A tyrosine on a strand of the target is the landmark of this site, with several binder side chains gathered around it. Nearby, a target helix presents a nonpolar patch bordered by glutamates. The target is a HicB-like antitoxin domain-containing protein from the Patescibacteria group, and the binder is an 85-residue minibinder that meets it mainly through two helices.

Target sequence: MKIPKDKRIFPVIIEQDEDGFFVAINPTFSGCYSQGKTIEEALANVREATELCLEATAPADIGVPTNVSVHLITA

Starting binder sequence: QSMAELFRLAMLLLFQLGLTPEARRIQRKLMSAVRHWRRYRDRIGEEEREYLVEAFGELAEETDDPELKALFEEMREQAEEMPNQ

Backbone model:
């Protein structure tokens, strides 16, 4: 059995705007974001935007993180 | 330049203009148009082509930034040139 091995993992940041919509941002690509009325919708939409960004980007130019952590800081 | 490359550039310019309600509205329309293109790019008929041409034309008309407007016009032209099934 073949294991799907060409799927990439991308971090996504979710913000909620003043109108209650969720904005999903993939920081791997500049400008790669979308939105939705729910987190699930925003994630599906940013996945689609990410797939389009991948089509426009040479495979050698895409980093593939093996370990990802997110930390919050104050400033 | 491919449609995907034009999309990438358009999204970059939209992000540089800021995450304003106007920019987000334009982004939603762009995503809807490009989703249609992805669905039909291998089997486009006249109706689907006309939809894309109109969608990118409307995006260009609704956009004040000249670089972004030019990108939307180029996307419209690429849609016009897609071969029929």
């Amino acid at each position: 059995m073949k294991i799907p091995k060409d799927k990439r993992i991308f971090p996504v940041i979710i913000e909620q705007d003043e109108d209650g919509f969720f904005v999903a941002i993939n920081p791997t690509f500049s400008g790669c974001y979308s939105q939705g009325k729910t987190i699930e919708e925003a994630l599906a939409n940013v996945r689609e935007a990410t797939e389009l960004c991948l089509e426009a980007t040479a495979p050698a130019d895409i980093g593939v993180p093996t370990n990802v952590s997110v930390h919050l800081i104050t400033a | 330049q491919s449609m995907a490359e034009l999309f990438r550039l358009a999204m970059l310019l939209l992000f540089q203009l800021g995450l304003t309600p106007e920019a987000r509205r334009i982004q939603r329309k762009l995503m809807s148009a490009v989703r249609h293109w992805r669905r039909y790019r291998d089997r486009i008929g006249e109706e689907e082509r006309e939809y894309l041409v109109e969608a990118f034309g409307e995006l260009a008309e609704e956009t004040d930034d000249p670089e972004l407007k030019a990108l939307f016009e180029e996307m419209r032209e690429q849609a016009e040139e897609m071969p029929n099934q």

All structures here are modelled, and every effect on binding is predicted from them rather than measured. Each candidate makes one or two swaps in the binder and is compared with the reference, the best design so far.

## Candidate 1: Arg24Gln

Arg24, on the binder's second helix, forms a salt bridge with target Asp17 and rests against target Gln35. Would trading the reference for the Arg24Gln variant improve our design?

Prediction: No, it is a lateral change. Gln24 gives up the salt bridge and makes a backbone hydrogen bond to Gln35, which may offset the loss.

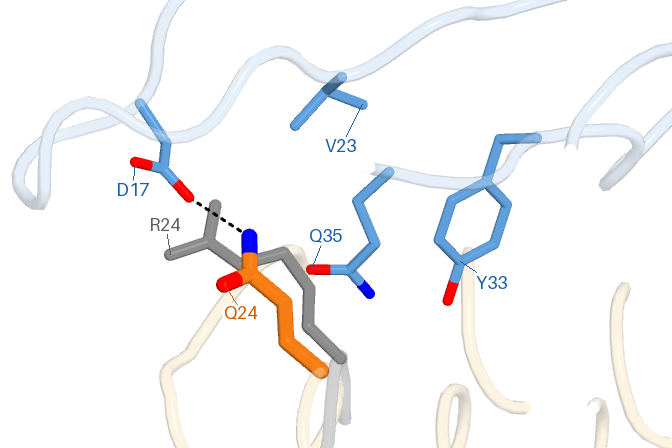
Arg24Gln near target Asp17 and Gln35, with the old side chain gray, the new one orange and target residues blue. Here and below, any dashes link polar atoms that lie close in one sampled model; a bond that most other predictions lack is treated as absent in the text.

## Candidate 2: Arg24Ser

Serine is much shorter than the arginine that reaches target Asp17 and Gln35. Would Arg24Ser compromise the binder's hold?

Prediction: Unlikely; the modelled hold stays about the same. Ser24 only grazes Gln35, suggesting that arginine's contacts here bring little net benefit.

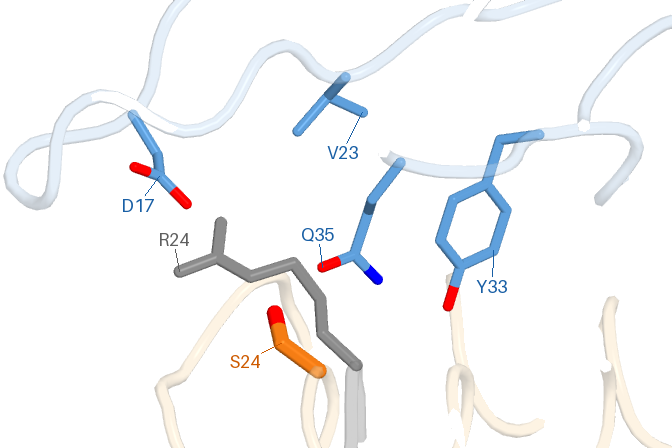
Arg24Ser beside target Asp17 and Gln35.

## Candidate 3: Leu19Met

Leu19, in the loop between the two binder helices, leans on target Tyr33. Would Leu19Met hurt how the binder sticks?

Prediction: No, no real effect is expected. Met19 keeps Tyr33 and also reaches target Val23 and Ile25, while binder Arg38 loses its salt bridge to target Glu55. Either nonpolar side chain seems to suit this patch.

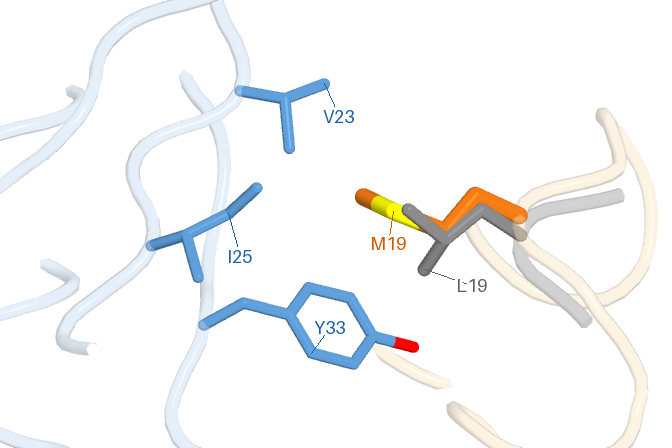
Leu19Met with target Val23, Ile25 and Tyr33.

## Candidate 4: Leu12Met

Leu12, on the binder's first helix, touches Ser30 in a target loop. Does Leu12Met improve complementarity at the interface?

Prediction: No, computed binding is essentially unchanged. Met12 touches the same serine, so the swap probably exchanges one nonpolar contact for an equivalent one.

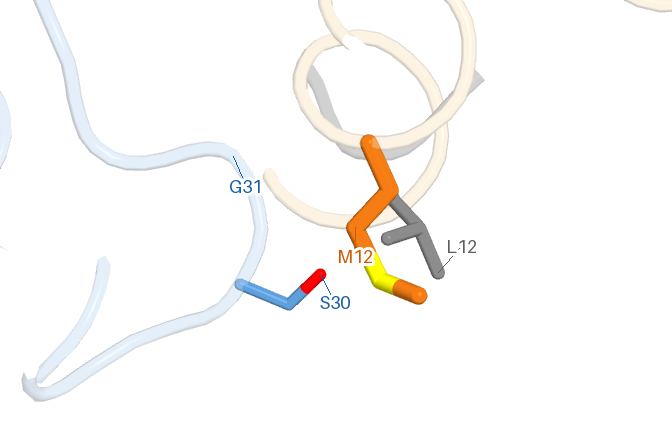
Leu12Met next to target Ser30 and Gly31.

## Candidate 5: Arg8Asp

Arg8, on the binder's first helix, lies against target Cys53 and Ala56. Is binding up, down or flat after Arg8Asp?

Prediction: Down, as modelled. The variant cannot be placed reliably on the target, so its contacts are unknown. Aspartate may be too short for this spot, and its negative charge may be unwelcome near an acidic target helix.

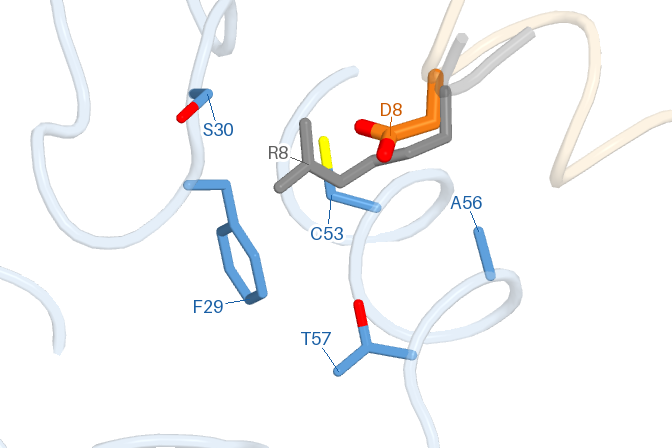
Arg8Asp with target Ser30, Cys53 and Ala56.

## Candidate 6: Arg24Lys

The reference still has Arg24 paired with target Asp17 and touching target Gln35. Could you say whether Arg24Lys improves affinity?

Prediction: Yes, predicted affinity improves. Lys24 keeps both contacts and adds a backbone hydrogen bond to Gln35. Binder Arg28 also gains a hydrogen bond to Gln35, though Arg38 loses its bridge to target Glu55. Since uncharged residues matched arginine, the benefit probably comes from how lysine fits, beyond charge alone. This variant becomes the reference.

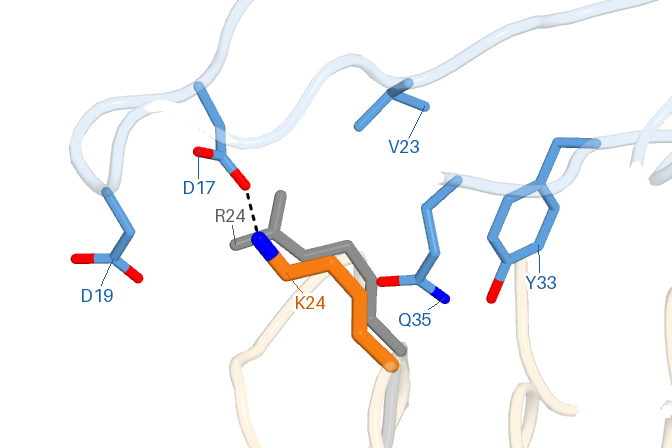
Arg24Lys among target Asp17, Asp19 and Gln35.

## Candidate 7: Arg38Leu

Arg38, on the binder's second helix, forms a salt bridge with target Glu51 and lies against target Leu52. Would moving to the Arg38Leu variant improve our design?

Prediction: No, a large setback is expected. No dependable bound arrangement emerges. Leucine offers a nonpolar surface but cannot pair with glutamate, a plausible cause of the drop.

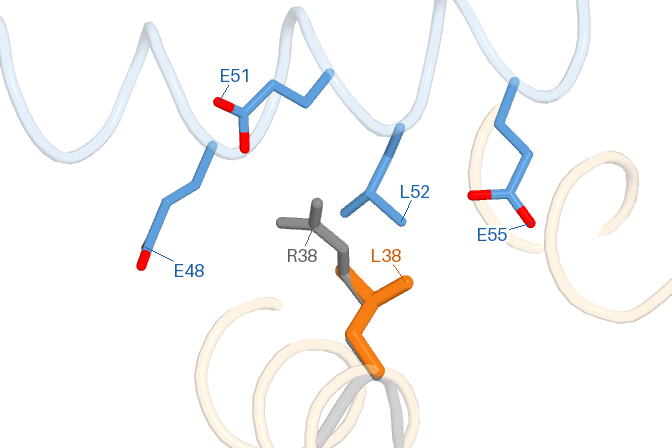
Arg38Leu laid onto the earlier design's pose, with target Glu51, Leu52 and Glu55.

## Candidate 8: Met31Phe and Arg35Glu

On the binder's second helix, Met31 touches target Glu48 and Ala49, while Arg35 forms a salt bridge with Glu48. Would Met31Phe together with Arg35Glu compromise the hold?

Prediction: Yes, the expected hold is far weaker. The binder's placement becomes uncertain. Glu35 could repel Glu48, and the rigid Phe31 ring could crowd the target helix, but the two effects cannot be separated here.

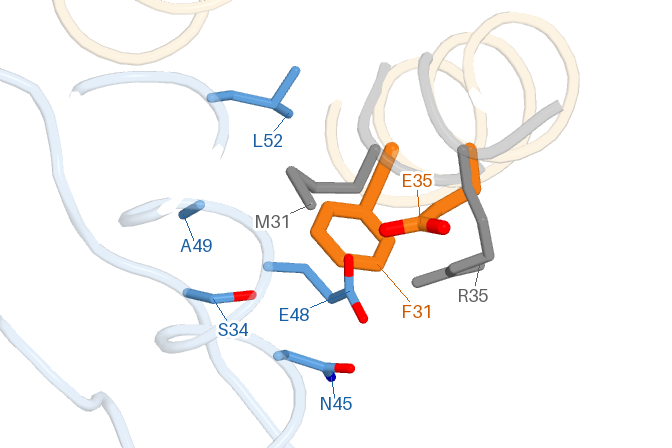
Met31Phe and Arg35Glu near target Asn45, Glu48 and Ala49.

## Candidate 9: Leu19Pro

The binder's loop still meets target Tyr33 through Leu19. Would Leu19Pro hurt how the binder sticks?

Prediction: Yes, it is predicted to hurt. Pro19 makes no lasting contact with the target. Contacts along the first helix rearrange, and binder Gln27 loses its hydrogen bond to the Tyr33 backbone. Proline probably lacks the reach of leucine or methionine, and its constrained backbone may reshape the loop.

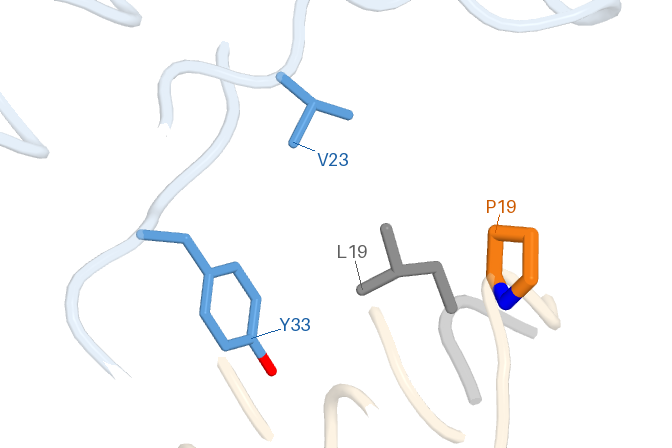
Leu19Pro beside target Val23 and Tyr33.

## Candidate 10: Arg8Leu and Val34Leu

In the reference, Arg8 touches target Phe29 and Ala56, and Val34 on the second helix touches target Leu52. Does combining Arg8Leu with Val34Leu improve complementarity?

Prediction: No, computed binding worsens sharply. There is no trustworthy picture of this complex. Losing arginine's polar tip or adding bulk against Leu52 could be responsible, but neither swap is tested alone.

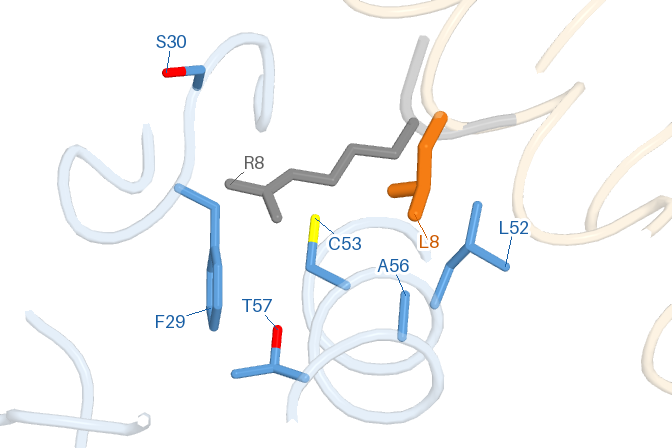
Arg8Leu with target Phe29, Ser30 and Ala56.

## Candidate 11: Arg38Tyr

Binder Arg38 pairs with target Glu51 and rests on target Leu52. Is binding up, down or flat after Arg38Tyr?

Prediction: Down, by computation. Tyr38 lies against Leu52 and target Glu55, but the salt bridge is gone, as is binder Arg28's hydrogen bond to target Gln35. The ring's packing apparently cannot replace the charge pair.

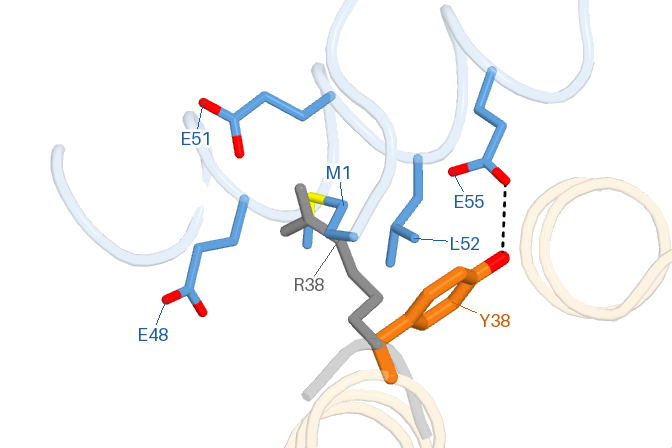
Arg38Tyr facing target Glu51, Leu52 and Glu55.

## Candidate 12: Met31Lys

Binder Met31 sits against target Glu48 and Ala49. Can you tell whether Met31Lys improves affinity?

Prediction: No, predicted affinity drops. The variant has no well-defined position on the target. Despite the nearby glutamate, tucking a charge into this part of the interface may cost more in lost contact with water than it repays.

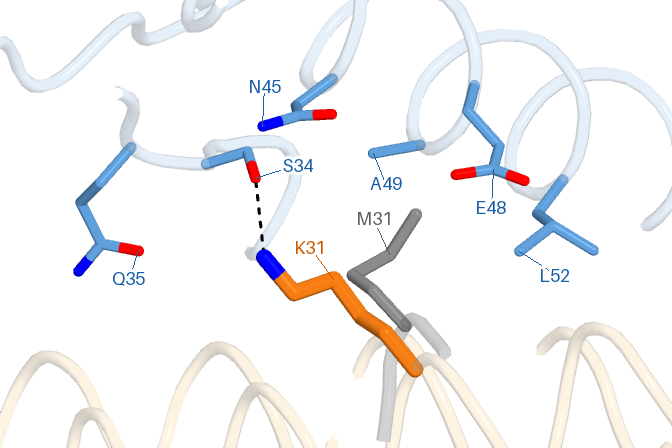
Met31Lys near target Ser34, Glu48 and Ala49.

## Candidate 13: Phe7Tyr

Phe7, on the binder's first helix, nestles against target Ala49 and Leu52. Would replacing the reference with the Phe7Tyr variant improve our design?

Prediction: No, it is a setback. Tyr7 keeps Leu52 but loses Ala49, and binder Arg28 loses its hydrogen bond to target Gln35. The added hydroxyl probably fits poorly in this nonpolar patch.

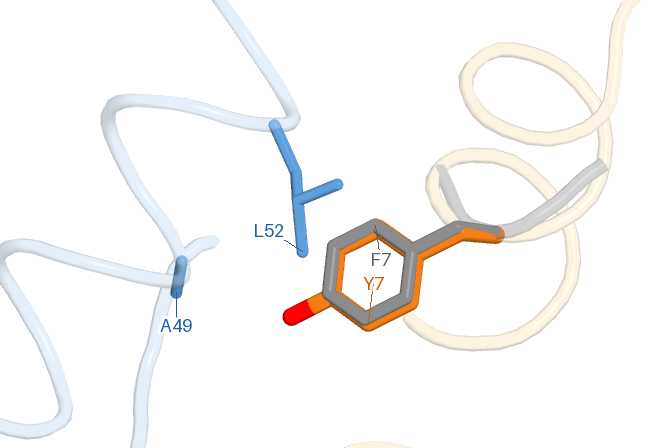
Phe7Tyr with target Ala49 and Leu52.

## Candidate 14: Met11Gln

Met11, on the binder's first helix, rests on target Tyr33. Would Met11Gln compromise the hold?

Prediction: Unlikely; the hold is expected to tighten. Gln11 touches target Gly31 and Tyr33 and hydrogen-bonds to the backbone of both. An amide can both donate and accept hydrogen bonds, which likely suits this accessible stretch of backbone. Met11Gln joins Arg24Lys in the reference.

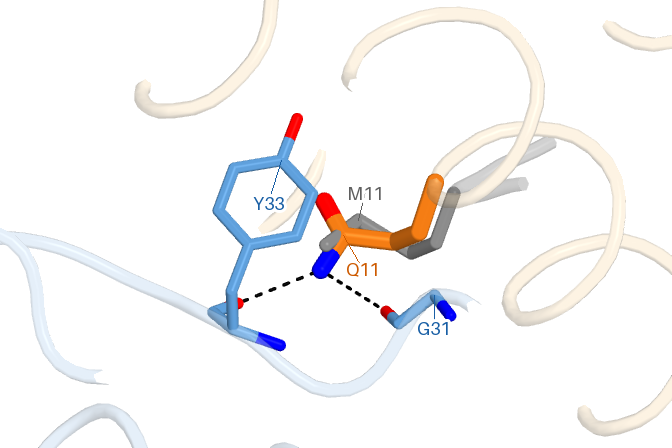
Met11Gln beside target Gly31 and Tyr33.

## Candidate 15: Leu12His and Phe15Arg

Along the binder's first helix, Leu12 touches target Ser30, and Phe15 touches target Ile25 and Tyr33. Would Leu12His plus Phe15Arg hurt how the binder sticks?

Prediction: No, the pair is actually predicted to help. His12 hydrogen-bonds to Ser30. Arg15 preserves the contacts with Ile25 and Tyr33, and both it and binder Gln11 gain a backbone hydrogen bond to Tyr33. Adding polar bonds while keeping the packing may explain the gain, though neither swap can be credited alone. Both enter the reference.

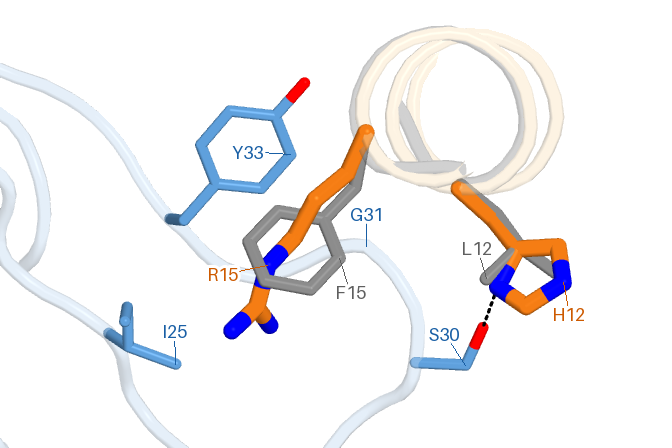
Leu12His and Phe15Arg with target Ile25, Ser30 and Tyr33.

## Candidate 16: Arg38His

In this reference too, Arg38 bridges to target Glu51 and touches target Leu52. Does Arg38His improve complementarity?

Prediction: No, modelled binding is far worse. His38 loses both contacts and merely brushes target Glu55. Histidine is shorter and mostly uncharged at neutral pH. Like the leucine and tyrosine results, this suggests a need for reach and positive charge.

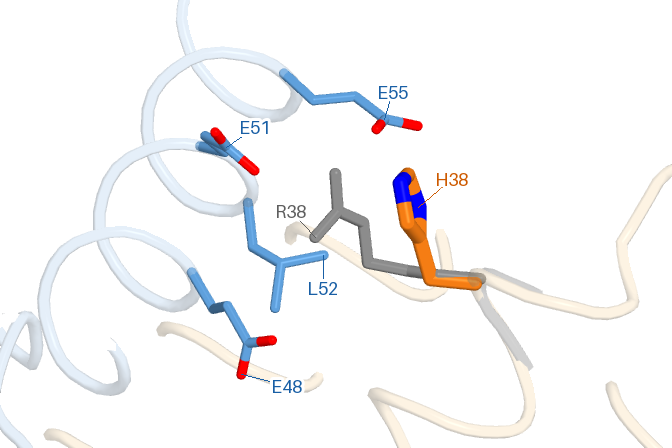
Arg38His near target Glu51, Leu52 and Glu55.

## Candidate 17: Gln11Phe

Binder Gln11 hydrogen-bonds to the backbone of target Gly31 and Tyr33. Is binding up, down or flat after Gln11Phe?

Prediction: Down, by a large computed margin. Phe11 touches target Gly31 and Leu52 but makes none of glutamine's hydrogen bonds. Binder Phe7 and Arg15 lose contacts too. The ring probably leaves the target backbone without a polar partner while disturbing its own neighbours.

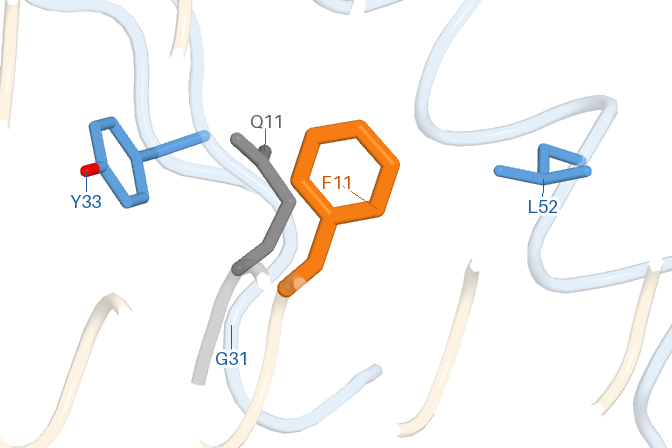
Gln11Phe among target Gly31, Tyr33 and Leu52.

## Candidate 18: Ala4Tyr

Ala4, early in the binder's first helix, sits against target Leu52, Glu55 and Ala56. Could you say whether Ala4Tyr improves affinity?

Prediction: No, predicted affinity falls steeply. Tyr4 touches the same residues, and although binder Arg28 loses its hydrogen bond to target Gln35, the contacts do not explain so large a drop. The space may simply be too tight for a ring.

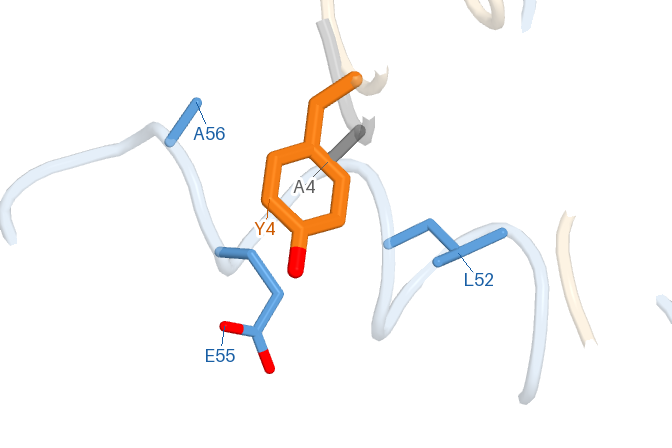
Ala4Tyr with target Leu52, Glu55 and Ala56.

## Candidate 19: Met31Gln

Binder Met31 now touches only target Ala49. Would exchanging the reference for the Met31Gln variant improve our design?

Prediction: Yes, an improvement is expected. Gln31 hydrogen-bonds to target Ser34 and Glu48 and to the backbone of target Asn45, linking strand and helix. A neutral amide seems to satisfy polar groups that methionine leaves unused, without the cost of burying lysine's charge. This variant becomes the reference.

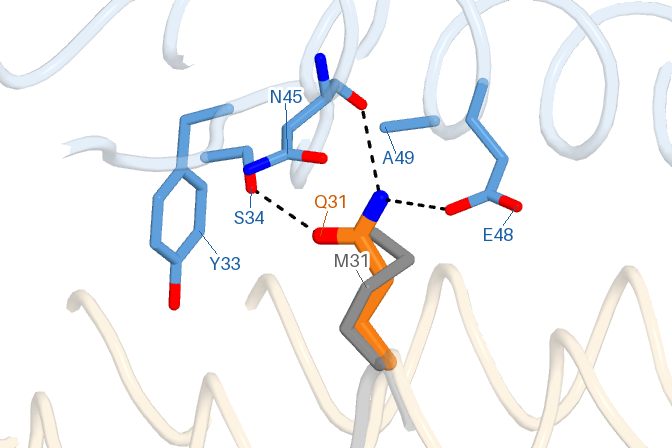
Met31Gln among target Ser34, Asn45 and Glu48.

## The resulting design

Candidate 19 is the best design overall, carrying Met11Gln, Leu12His, Phe15Arg, Arg24Lys and Met31Gln. It is predicted to bind far better than the starting design, and its interface is modelled with confidence.

Final binder sequence: QSMAELFRLAQHLLRQLGLTPEAKRIQRKLQSAVRHWRRYRDRIGEEEREYLVEAFGELAEETDDPELKALFEEMREQAEEMPNQ

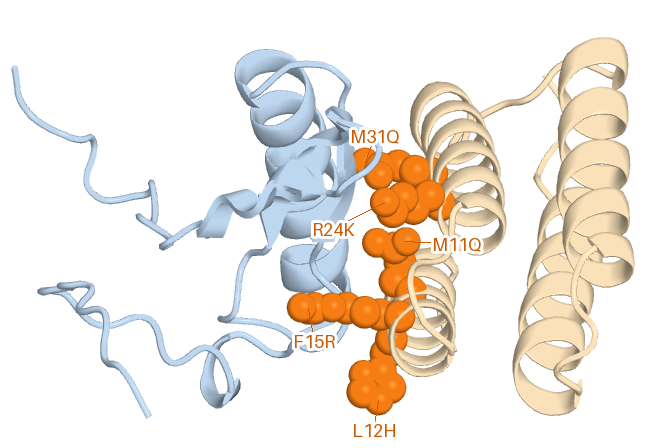
The whole final complex, with the target pale blue, the binder pale orange and the side chains that differ from the start as orange spheres.

## What this target wants from a binder

Around target Ser30 to Ser34, the predictions favor hydrogen-bonding side chains. The clearest cases are glutamine at binder position 11, which meets the backbone of target Gly31 and Tyr33, and glutamine at 31, which spans the target's strand and helix. Binder His12 and Arg15 are favored as a pair.

At the nonpolar contacts, they favor alanine at binder position 4, phenylalanine at 7, and leucine or methionine at 19. Facing the target's acidic residues, they favor lysine at 24 and especially arginine at 38, where every replacement tried fares worse. Binder Arg8 is also worth keeping, while the evidence for Val34 and Arg35 comes only from paired swaps.

The predictions argue against tyrosine at binder positions 4 and 7, aspartate at 8, phenylalanine at 11, proline at 19 and lysine at 31. Overall, they favor keeping the close nonpolar fit and the salt bridge to target Glu51 while giving the target's accessible polar groups hydrogen-bond partners.